Mutations in a nanobody directed at ribosomal protein L18e

The target is 50S ribosomal protein L18e from a Candidatus Bathyarchaeota archaeon.

Target sequence: MSRSPELRSRAARKVLLAVEESAKHSRFWKSVEEILSKSRSRRAEVNIGKIARLTKPGDKIVVPGKVLGGGSIKHAVTVAALSFSSTALNKLRAAGCNVMQIDEFAKVEPKGSGVKIIV

Starting nanobody, numbered sequentially rather than by an antibody scheme: QVQLVESGGGLVQAGGSLRLSCTASGRTLDNYQLAWFRQAPGKEREFLATVTTYVGDPYYMDSVKGRFTISRDKGKNTVYLQMDSLKPEDTAVYYCTAQDPRNPNNNYWGQGTQVTVSS

Structure prediction before any mutation:
């Protein structure tokens, strides 16, 4: 098995399969599934500044795409995404945020109650 | 509630290795996302690596990927950071953290342990 760029494609497929399973029993996860089923070029790209403006301390969010490092955040949230830029990851964790892959988060919140989708 | 104590820091020559430990008391780390940060003098605190309670690979910043390995021992309520191929720019105070992704406001930090890498 190759350890090349295909690994990222396989990881995205793993996430989609996990979300499809959760979507059977959750309207929230069905919404996430629909967004993730779009072509890669149309997946969300969300800067930290937008996350900061749309969240309060303690919020849990899903970005169905990539989180980018533009802007700043000063409060703790849980952020699940397909991927994070290195700058985004550092800023989020410095603010006390949890960062997770979407498939990991689906196990944490299988119903998605109180979780926001940010695009 | 949760108290984190880091150990294993010290002075090491460039190219050398250290293993940091972080042990929790007060309660188990079963549901916590565990991470390592560092802070060099005059710089912002930098996230390095994280491991979650759930299935998933550890997540590393590019600056330490391939050189540092995070792991946990649930039986000993301990998280480790194995640091190999150390460089002078790795000199910093190293902190472990524990955070519950379902309750992002509950962040716990250790007191830190000094790592000094001489050239």
């Amino acid at each position: 098995m190759s350890r090349s760029p295909e690994l990222r494609s396989r990881a995205a497929r793993k996430v989609l399969l996990a979300v499809e399973e959760s979507a059977k029993h959750s309207r929230f996860w069905k919404s996430v599934e629909e967004i993730l089923s779009k072509s890669r070029s149309r997946r969300a790209e969300v800067n930290i500044g937008k996350i900061a403006r749309l969240t309060k301390p303690g919020d849990k969010i899903v970005v169905p795409g990539k989180v980018l490092g533009g802007g700043s955040i000063k409060h703790a949230v849980t952020v699940a995404a397909l991927s994070f830029s290195s700058t985004a990851l550092n800023k989020l964790r410095a603010a006390g945020c949890n960062v997770m892959q979407i498939d990991e988060f689906a196990k944490v919140e299988p119903k998605g109650s109180g979780v926001k989708i940010i695009v | 509630q949760v108290q984190l104590v880091e150990s294993g820091g010290g002075l090491v020559q460039a190219g050398g290795s250290l293993r940091l430990s972080c042990t929790a008391s007060g309660r188990t780390l079963d549901n916590y996302q565990l991470a390592w940060f560092r802070q060099a003098p005059g710089k912002e605190r930098e996230f390095l690596a994280t491991v979650t309670t759930y299935v998933g690979d550890p997540y590393y910043m590019d600056s330490v990927k391939g050189r540092f390995t995070i792991s946990r021992d649930k039986g000993k309520n301990t998280v480790y950071l194995q640091m190999d191929s150390l460089k002078p720019e790795d000199t910093a105070v190293y902190y472990c953290t524990a955070q519950d992704p379902r309750n992002p406001n509950n962040n716990y930090w250790g007191q830190g342990t000094q790592v000094t890498v001489s050239s």

All structures and binding outcomes here are computational predictions, and none has been measured.

Mutant 1, A35K + P104T. In the starting design, the first template, Ala35 of CDR1 grazes target Arg93, and Pro104 of CDR3 packs against target Gly58, Ala76, Val77 and Thr78. The pair appears to impair predicted binding. No reliable pose emerges, and the template stands. Lysine may be repelled by the arginine, or the loop may need its rigid proline; the effects cannot be separated.

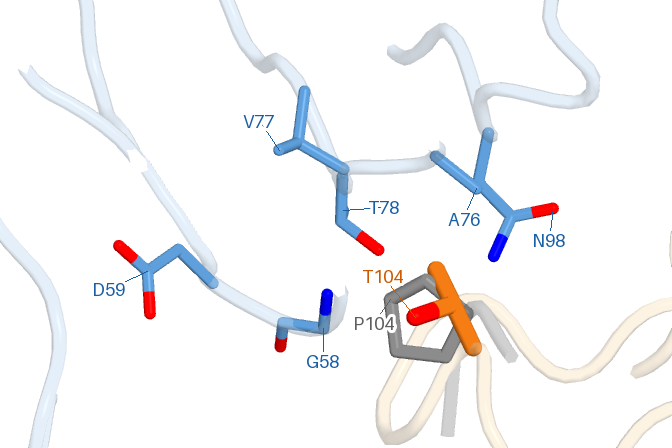
P104T by target Gly58, Ala76, Val77 and Thr78, with the old side chain gray, the new one orange and target residues blue. In every panel, a dashed line is a polar contact in that particular model; the text counts only contacts that most of the models share.

Mutant 2, P101G + N107D. In CDR3, Pro101 rests on target Asn98 and Met100 and hydrogen-bonds through its backbone to target Thr78, while Asn107 bonds to the backbone of target Gly96. Given these mutations, the binder will likely bind far worse. Its placement becomes uncertain, and both are dropped. Glycine removes packing surface and loosens the loop, and aspartate cannot donate a hydrogen bond as asparagine does. Either could be responsible.

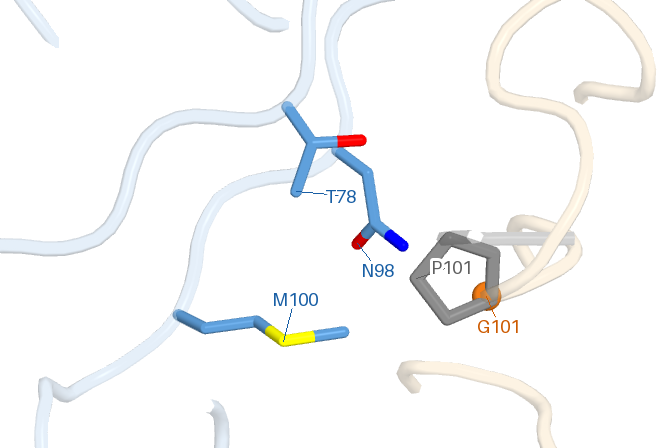
P101G beside target Thr78, Asn98 and Met100.

Mutant 3, Q33E. Gln33 of CDR1 hydrogen-bonds to target Arg93 and the backbone of target Val99, and lies against target Asn98. Summary for Q33E: a large predicted setback. The mutant has no dependable pose and is set aside. An acid might seem a good partner for Arg93, but glutamate gives up the amide NH2, which probably serves the Val99 backbone.

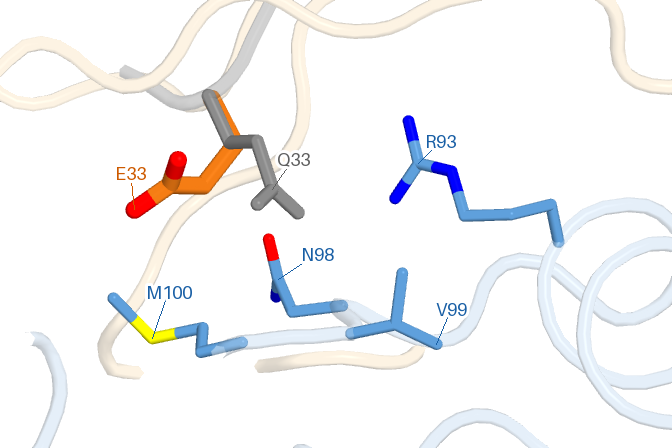
Q33E, laid onto the template's pose, near target Arg93, Asn98 and Val99.

Mutant 4, Q33H. Histidine replaces the same glutamine, the partner of target Arg93, Asn98 and Val99. Q33H appears to weaken predicted binding severely. No convincing complex forms in the model, so Gln33 stays. Histidine can both donate and accept hydrogen bonds, which suggests that the site also requires glutamine's reach and flexibility.

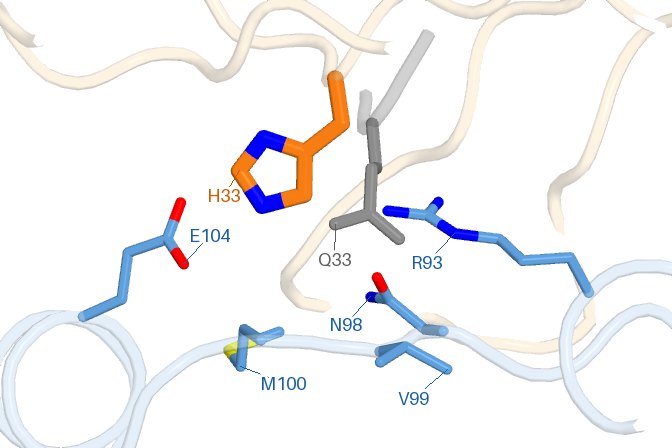
Q33H among target Arg93, Asn98, Val99 and Met100.

Mutant 5, D100H + R102M. In CDR3, Asp100 only brushes target Asn98, while Arg102 packs on target Val108 and hydrogen-bonds to its backbone. With this pair, the binder is expected to bind much more weakly. The pose is unresolved and the template is unchanged. Methionine keeps a long chain but lacks arginine's charge and donors, a plausible cost, although the histidine may also fit poorly.

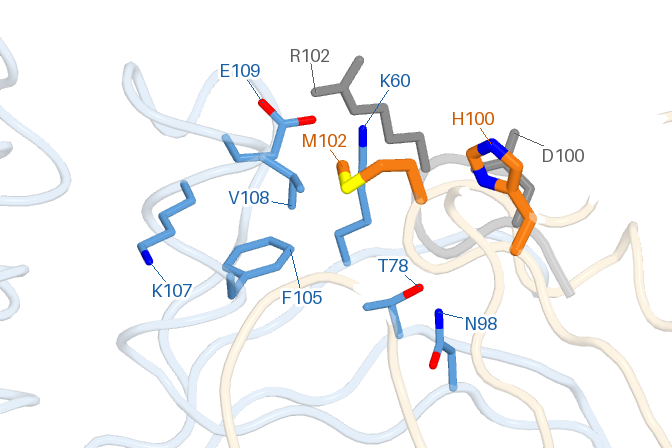
D100H + R102M near target Asn98, Val108 and Glu109.

Mutant 6, D100N + N105I. Both CDR3 residues make only glancing contact, Asp100 with target Asn98 and Asn105 with target Pro57, Gly58 and Ala76. Summary for the pair: a predicted improvement, and the mutant becomes the template. Ile105 packs on target Pro57 and Gly58, while Asn100 remains marginal. Binder Arg102 gains a salt bridge to target Glu109 and a backbone hydrogen bond to target Lys60. Binder Tyr59 reaches target Val99, though binder Phe47 loses its backbone bond to target Asn90. Added nonpolar packing may help, as may removing a negative charge next to Arg102; neither mutation is tested alone.

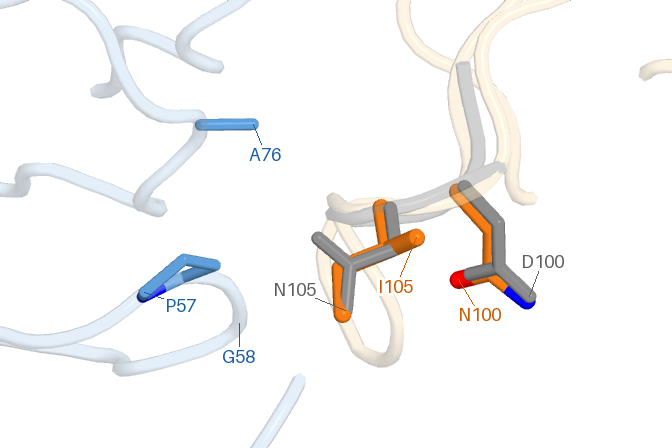
D100N + N105I, with target Pro57, Gly58 and Ala76.

Mutant 7, T97Q. Thr97, at the base of CDR3, makes faint contact with target Arg93. T97Q appears to have essentially no effect on predicted binding. The longer Gln97 hydrogen-bonds to Arg93, but CDR2 loses packing: Tyr54 with target Glu104, Val55 with target Asp103, and Tyr59 with target Phe84. Gain and losses may cancel, and the template keeps Thr97.

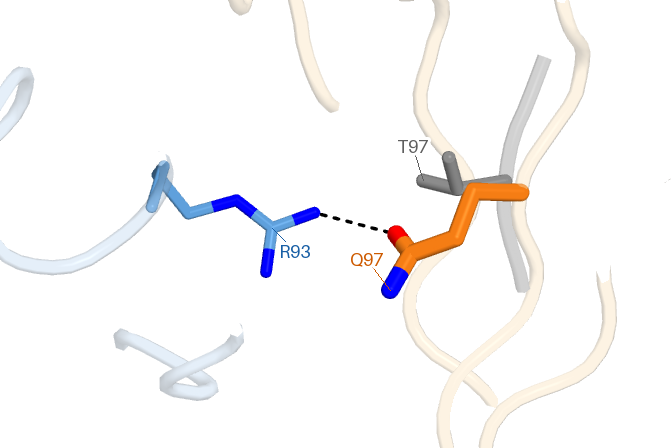
T97Q next to target Arg93.

Mutant 8, V55F + N107Y. Val55 of CDR2 sits against target Asp103 and Glu104, and binder Asn107 bonds to the backbone of target Gly96. If the binder receives both mutations, it will likely bind far worse. No trustworthy pose is found, and neither is kept. Each puts an aromatic ring in place of a compact side chain, so crowding at either site is possible, as is loss of the Gly96 bond.

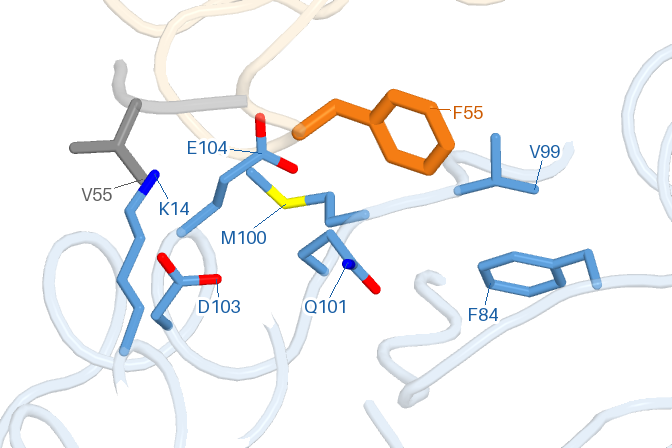
V55F, laid onto the template's pose, near target Asp103 and Glu104.

Mutant 9, Q33L + N107E. In the current template, Gln33 packs on target Asn98 and hydrogen-bonds to it and to the target's Val99 backbone; Asn107 bonds to the target's Gly96 backbone. Summary for these mutations: a major predicted setback. They leave the binder without a settled position and are discarded. Neither leucine nor glutamate has a side-chain donor, so two polar anchors may be lost together.

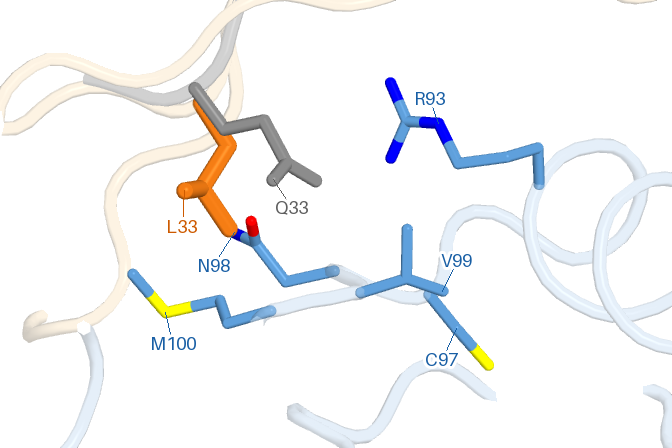
Q33L, laid onto the template's pose, beside target Arg93, Asn98 and Val99.

Mutant 10, P101I. Binder Pro101 now packs on target Met100 and Val108, with its backbone bonded to target Thr78. P101I appears to improve predicted binding greatly, and this mutant becomes the template. Ile101 keeps those contacts and also reaches target Phe105, probably filling a hydrophobic patch that proline only partly covers. Binder Asn100 gains a backbone bond to target Asn98, and binder Arg102 packs on target Glu109. The apparent costs are binder Gln99's bond to the Asn98 backbone and the packing of binder Tyr54 and Val55 on target Glu104 and Asp103, respectively.

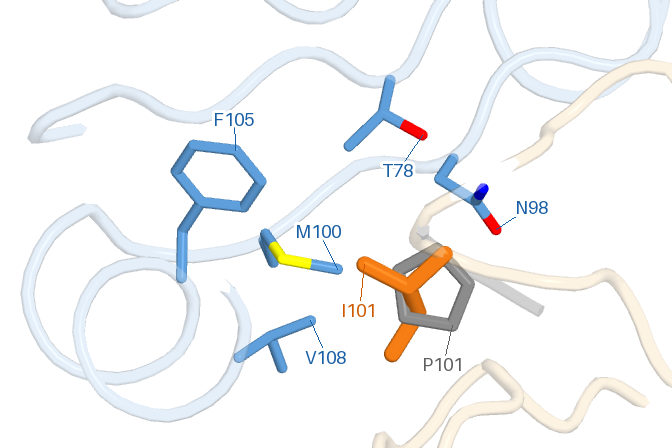
P101I among target Thr78, Met100, Phe105 and Val108.

Mutant 11, I101V + R102Y. Binder Ile101 touches target Met100, Phe105 and Val108 and bonds to target Thr78. Binder Arg102 packs on target Val108 and Glu109, bonding to the backbone of the first and forming a salt bridge with the second. With both replaced, the binder is expected to bind far worse, so the template stands. Val101 loses Phe105 and the Thr78 bond, and Tyr102 retains only packing on Val108. Shorter reach and lost charge pairing are both credible causes.

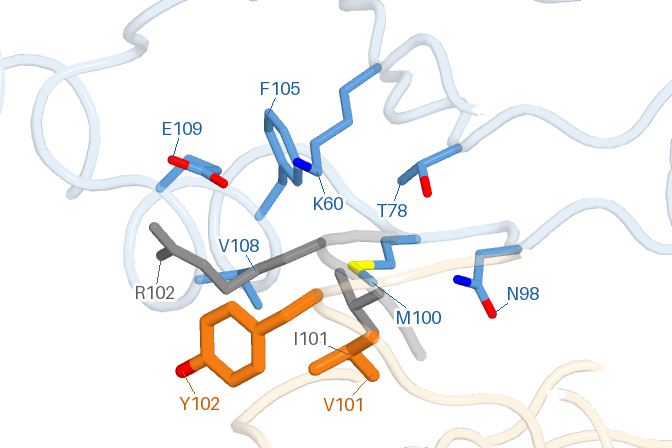
I101V + R102Y facing target Thr78, Met100, Phe105, Val108 and Glu109.

Mutant 12, Q33E + I105R. Binder Gln33 lies on target Asn98 and bonds to the target's Val99 backbone, while binder Ile105 rests on target Pro57. Summary for the pair: a large predicted loss. No firm pose results, and both are rejected. Q33E was very damaging alone in mutant 3 and could account for this, so little is learned about arginine at 105.

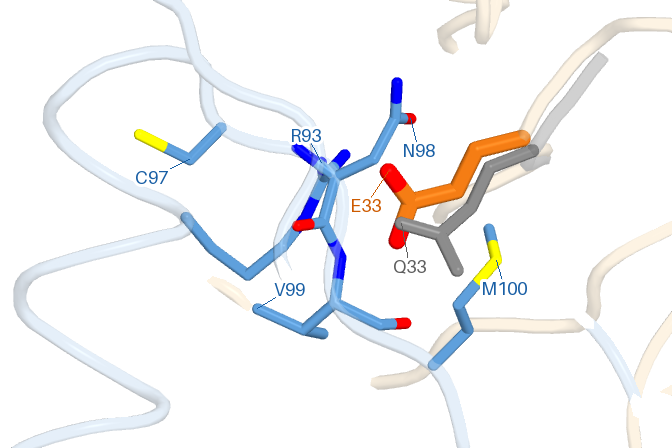
Q33E, laid onto the template's pose, with target Arg93, Asn98 and Val99.

Mutant 13, T50E. Thr50 of CDR2 lightly touches target Arg93 and Val99. T50E appears to impair predicted binding severely and is not retained. Glu50 does form a salt bridge with Arg93, and binder Phe47, Met61 and Ile101 gain contacts with target Asn90, Ser86 and Asn98, respectively. However, binder Gln33 loses its packing on Asn98, and binder Tyr59 leaves target Phe84 and Val99. Burying a larger, charged group probably costs more in lost hydration and disturbed packing than the ion pair repays.

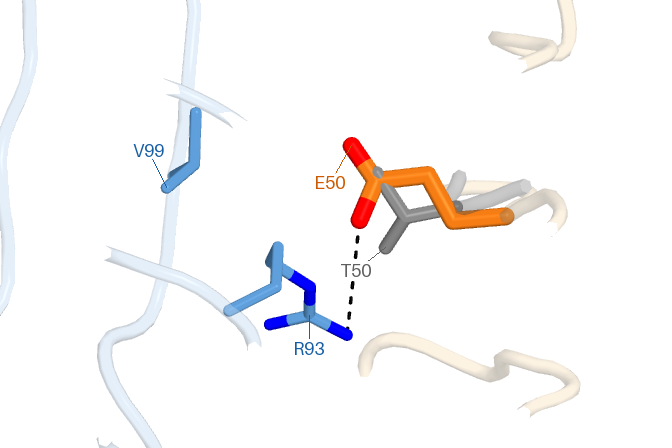
T50E beside target Arg93 and Val99.

Mutant 14, Q33E. This mutation is now made alone in the Ile101 template, where Gln33 contacts target Asn98 and the target's Val99 backbone. Given Q33E, the binder will likely bind much worse. The model again cannot place it with confidence, and glutamine stays. The better CDR3 packing evidently does not compensate for losing this amide.

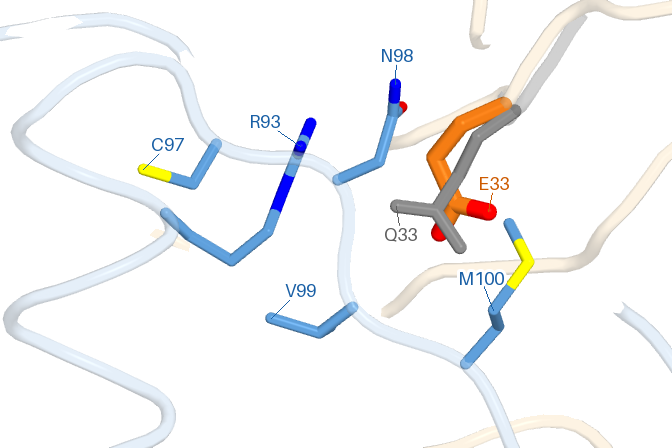
Q33E, laid onto the template's pose, near target Cys97, Asn98 and Val99.

Mutant 15, Q99E. Gln99 of CDR3 hydrogen-bonds to target Arg93 and the target's Gly96 backbone, and packs on target Asn98. Summary for Q99E: a severe predicted setback, and the template is kept. The binder shifts, leaving Glu99 without a stable contact. Binder Ile101 loses target Phe105, and binder Arg102 no longer packs on target Glu109. An amide can accept a bond from arginine while donating one to a backbone carbonyl; a carboxylate can only accept, which may explain the displacement.

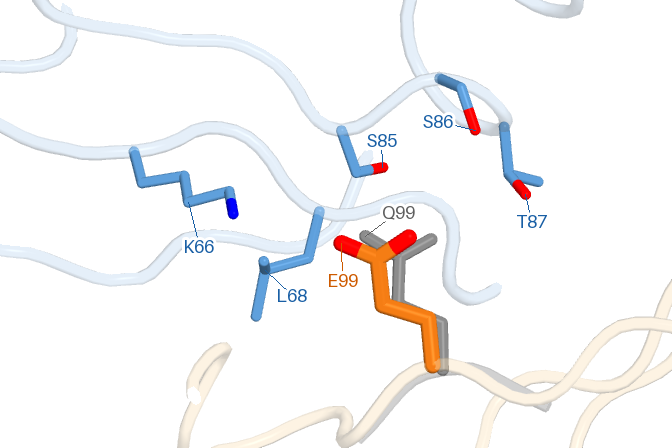
Q99E, with the template laid onto the mutant's pose, and target Lys66, Leu68, Ser85, Ser86 and Thr87.

Mutant 16, Y59G. Tyr59 of CDR2 covers target Phe84, Leu89, Val99 and Met100. Y59G appears to impair predicted binding, so tyrosine is retained. Gly59 makes no lasting contact, binder Phe47 and Met61 both lose target Leu89, and binder Gln99 loses its bond to target Arg93. The ring seems both to cover a nonpolar surface and to hold neighboring contacts in place.

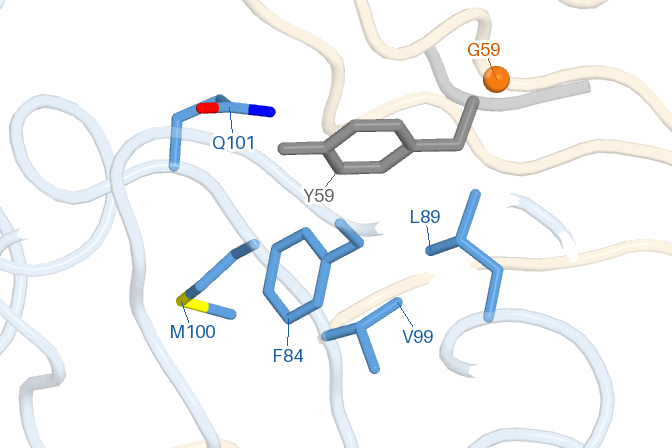
Y59G opposite target Phe84, Leu89, Val99 and Met100.

Mutant 17, Q33E + Y54W. Binder Gln33 engages target Asn98 and Val99, and Tyr54 of CDR2 leans on target Val108. With these mutations, the binder is expected to bind far worse. There is no reliable pose, and neither is adopted. Since Q33E alone has a similar effect in this template, the tryptophan cannot be judged.

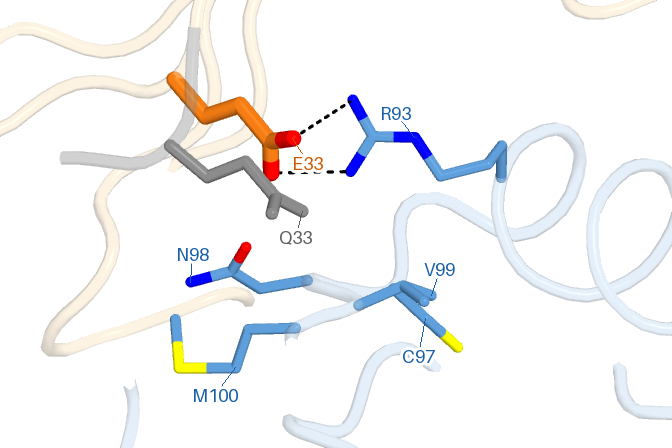
Q33E near target Arg93, Asn98, Val99 and Met100.

The best design overall is mutant 10, which carries D100N + P101I + N105I. Its interface is modelled with confidence, and it is predicted to bind far better than the starting nanobody.

Final sequence: QVQLVESGGGLVQAGGSLRLSCTASGRTLDNYQLAWFRQAPGKEREFLATVTTYVGDPYYMDSVKGRFTISRDKGKNTVYLQMDSLKPEDTAVYYCTAQNIRNPINNYWGQGTQVTVSS

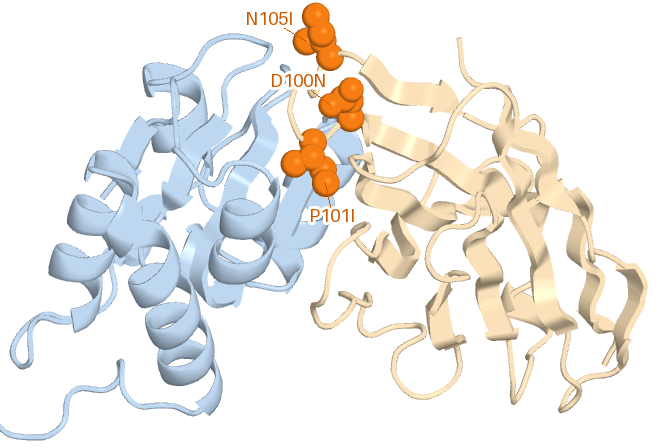
The final complex, with the target pale blue, the binder pale orange and the side chains that differ from the start as orange spheres.

Against this target, the predictions favor nonpolar packing on two patches, with neutral amides along the strand between them. Target Met100, Phe105 and Val108 favor a hydrophobic side chain with isoleucine's reach at binder position 101, the clearest single gain. Target Phe84, Leu89 and Val99 favor a large side chain such as tyrosine at 59, supported by binder Phe47 and Met61 on Leu89. The target backbone from Gly96 to Val99, with nearby Arg93, favors glutamine at binder positions 33 and 99.

Evidence from paired mutations is less certain, but supports keeping binder Arg102 against target Glu109, Pro104 against target Ala76 to Thr78, and Asn107, along with Asn100 and an Ile105 resting on target Pro57. The predictions disfavor replacing Gln33, stripping the side chain from position 59, and courting target Arg93 with glutamate at binder positions 33, 50 or 99. A new hydrogen bond or salt bridge brings no predicted benefit here when existing packing is lost along with it.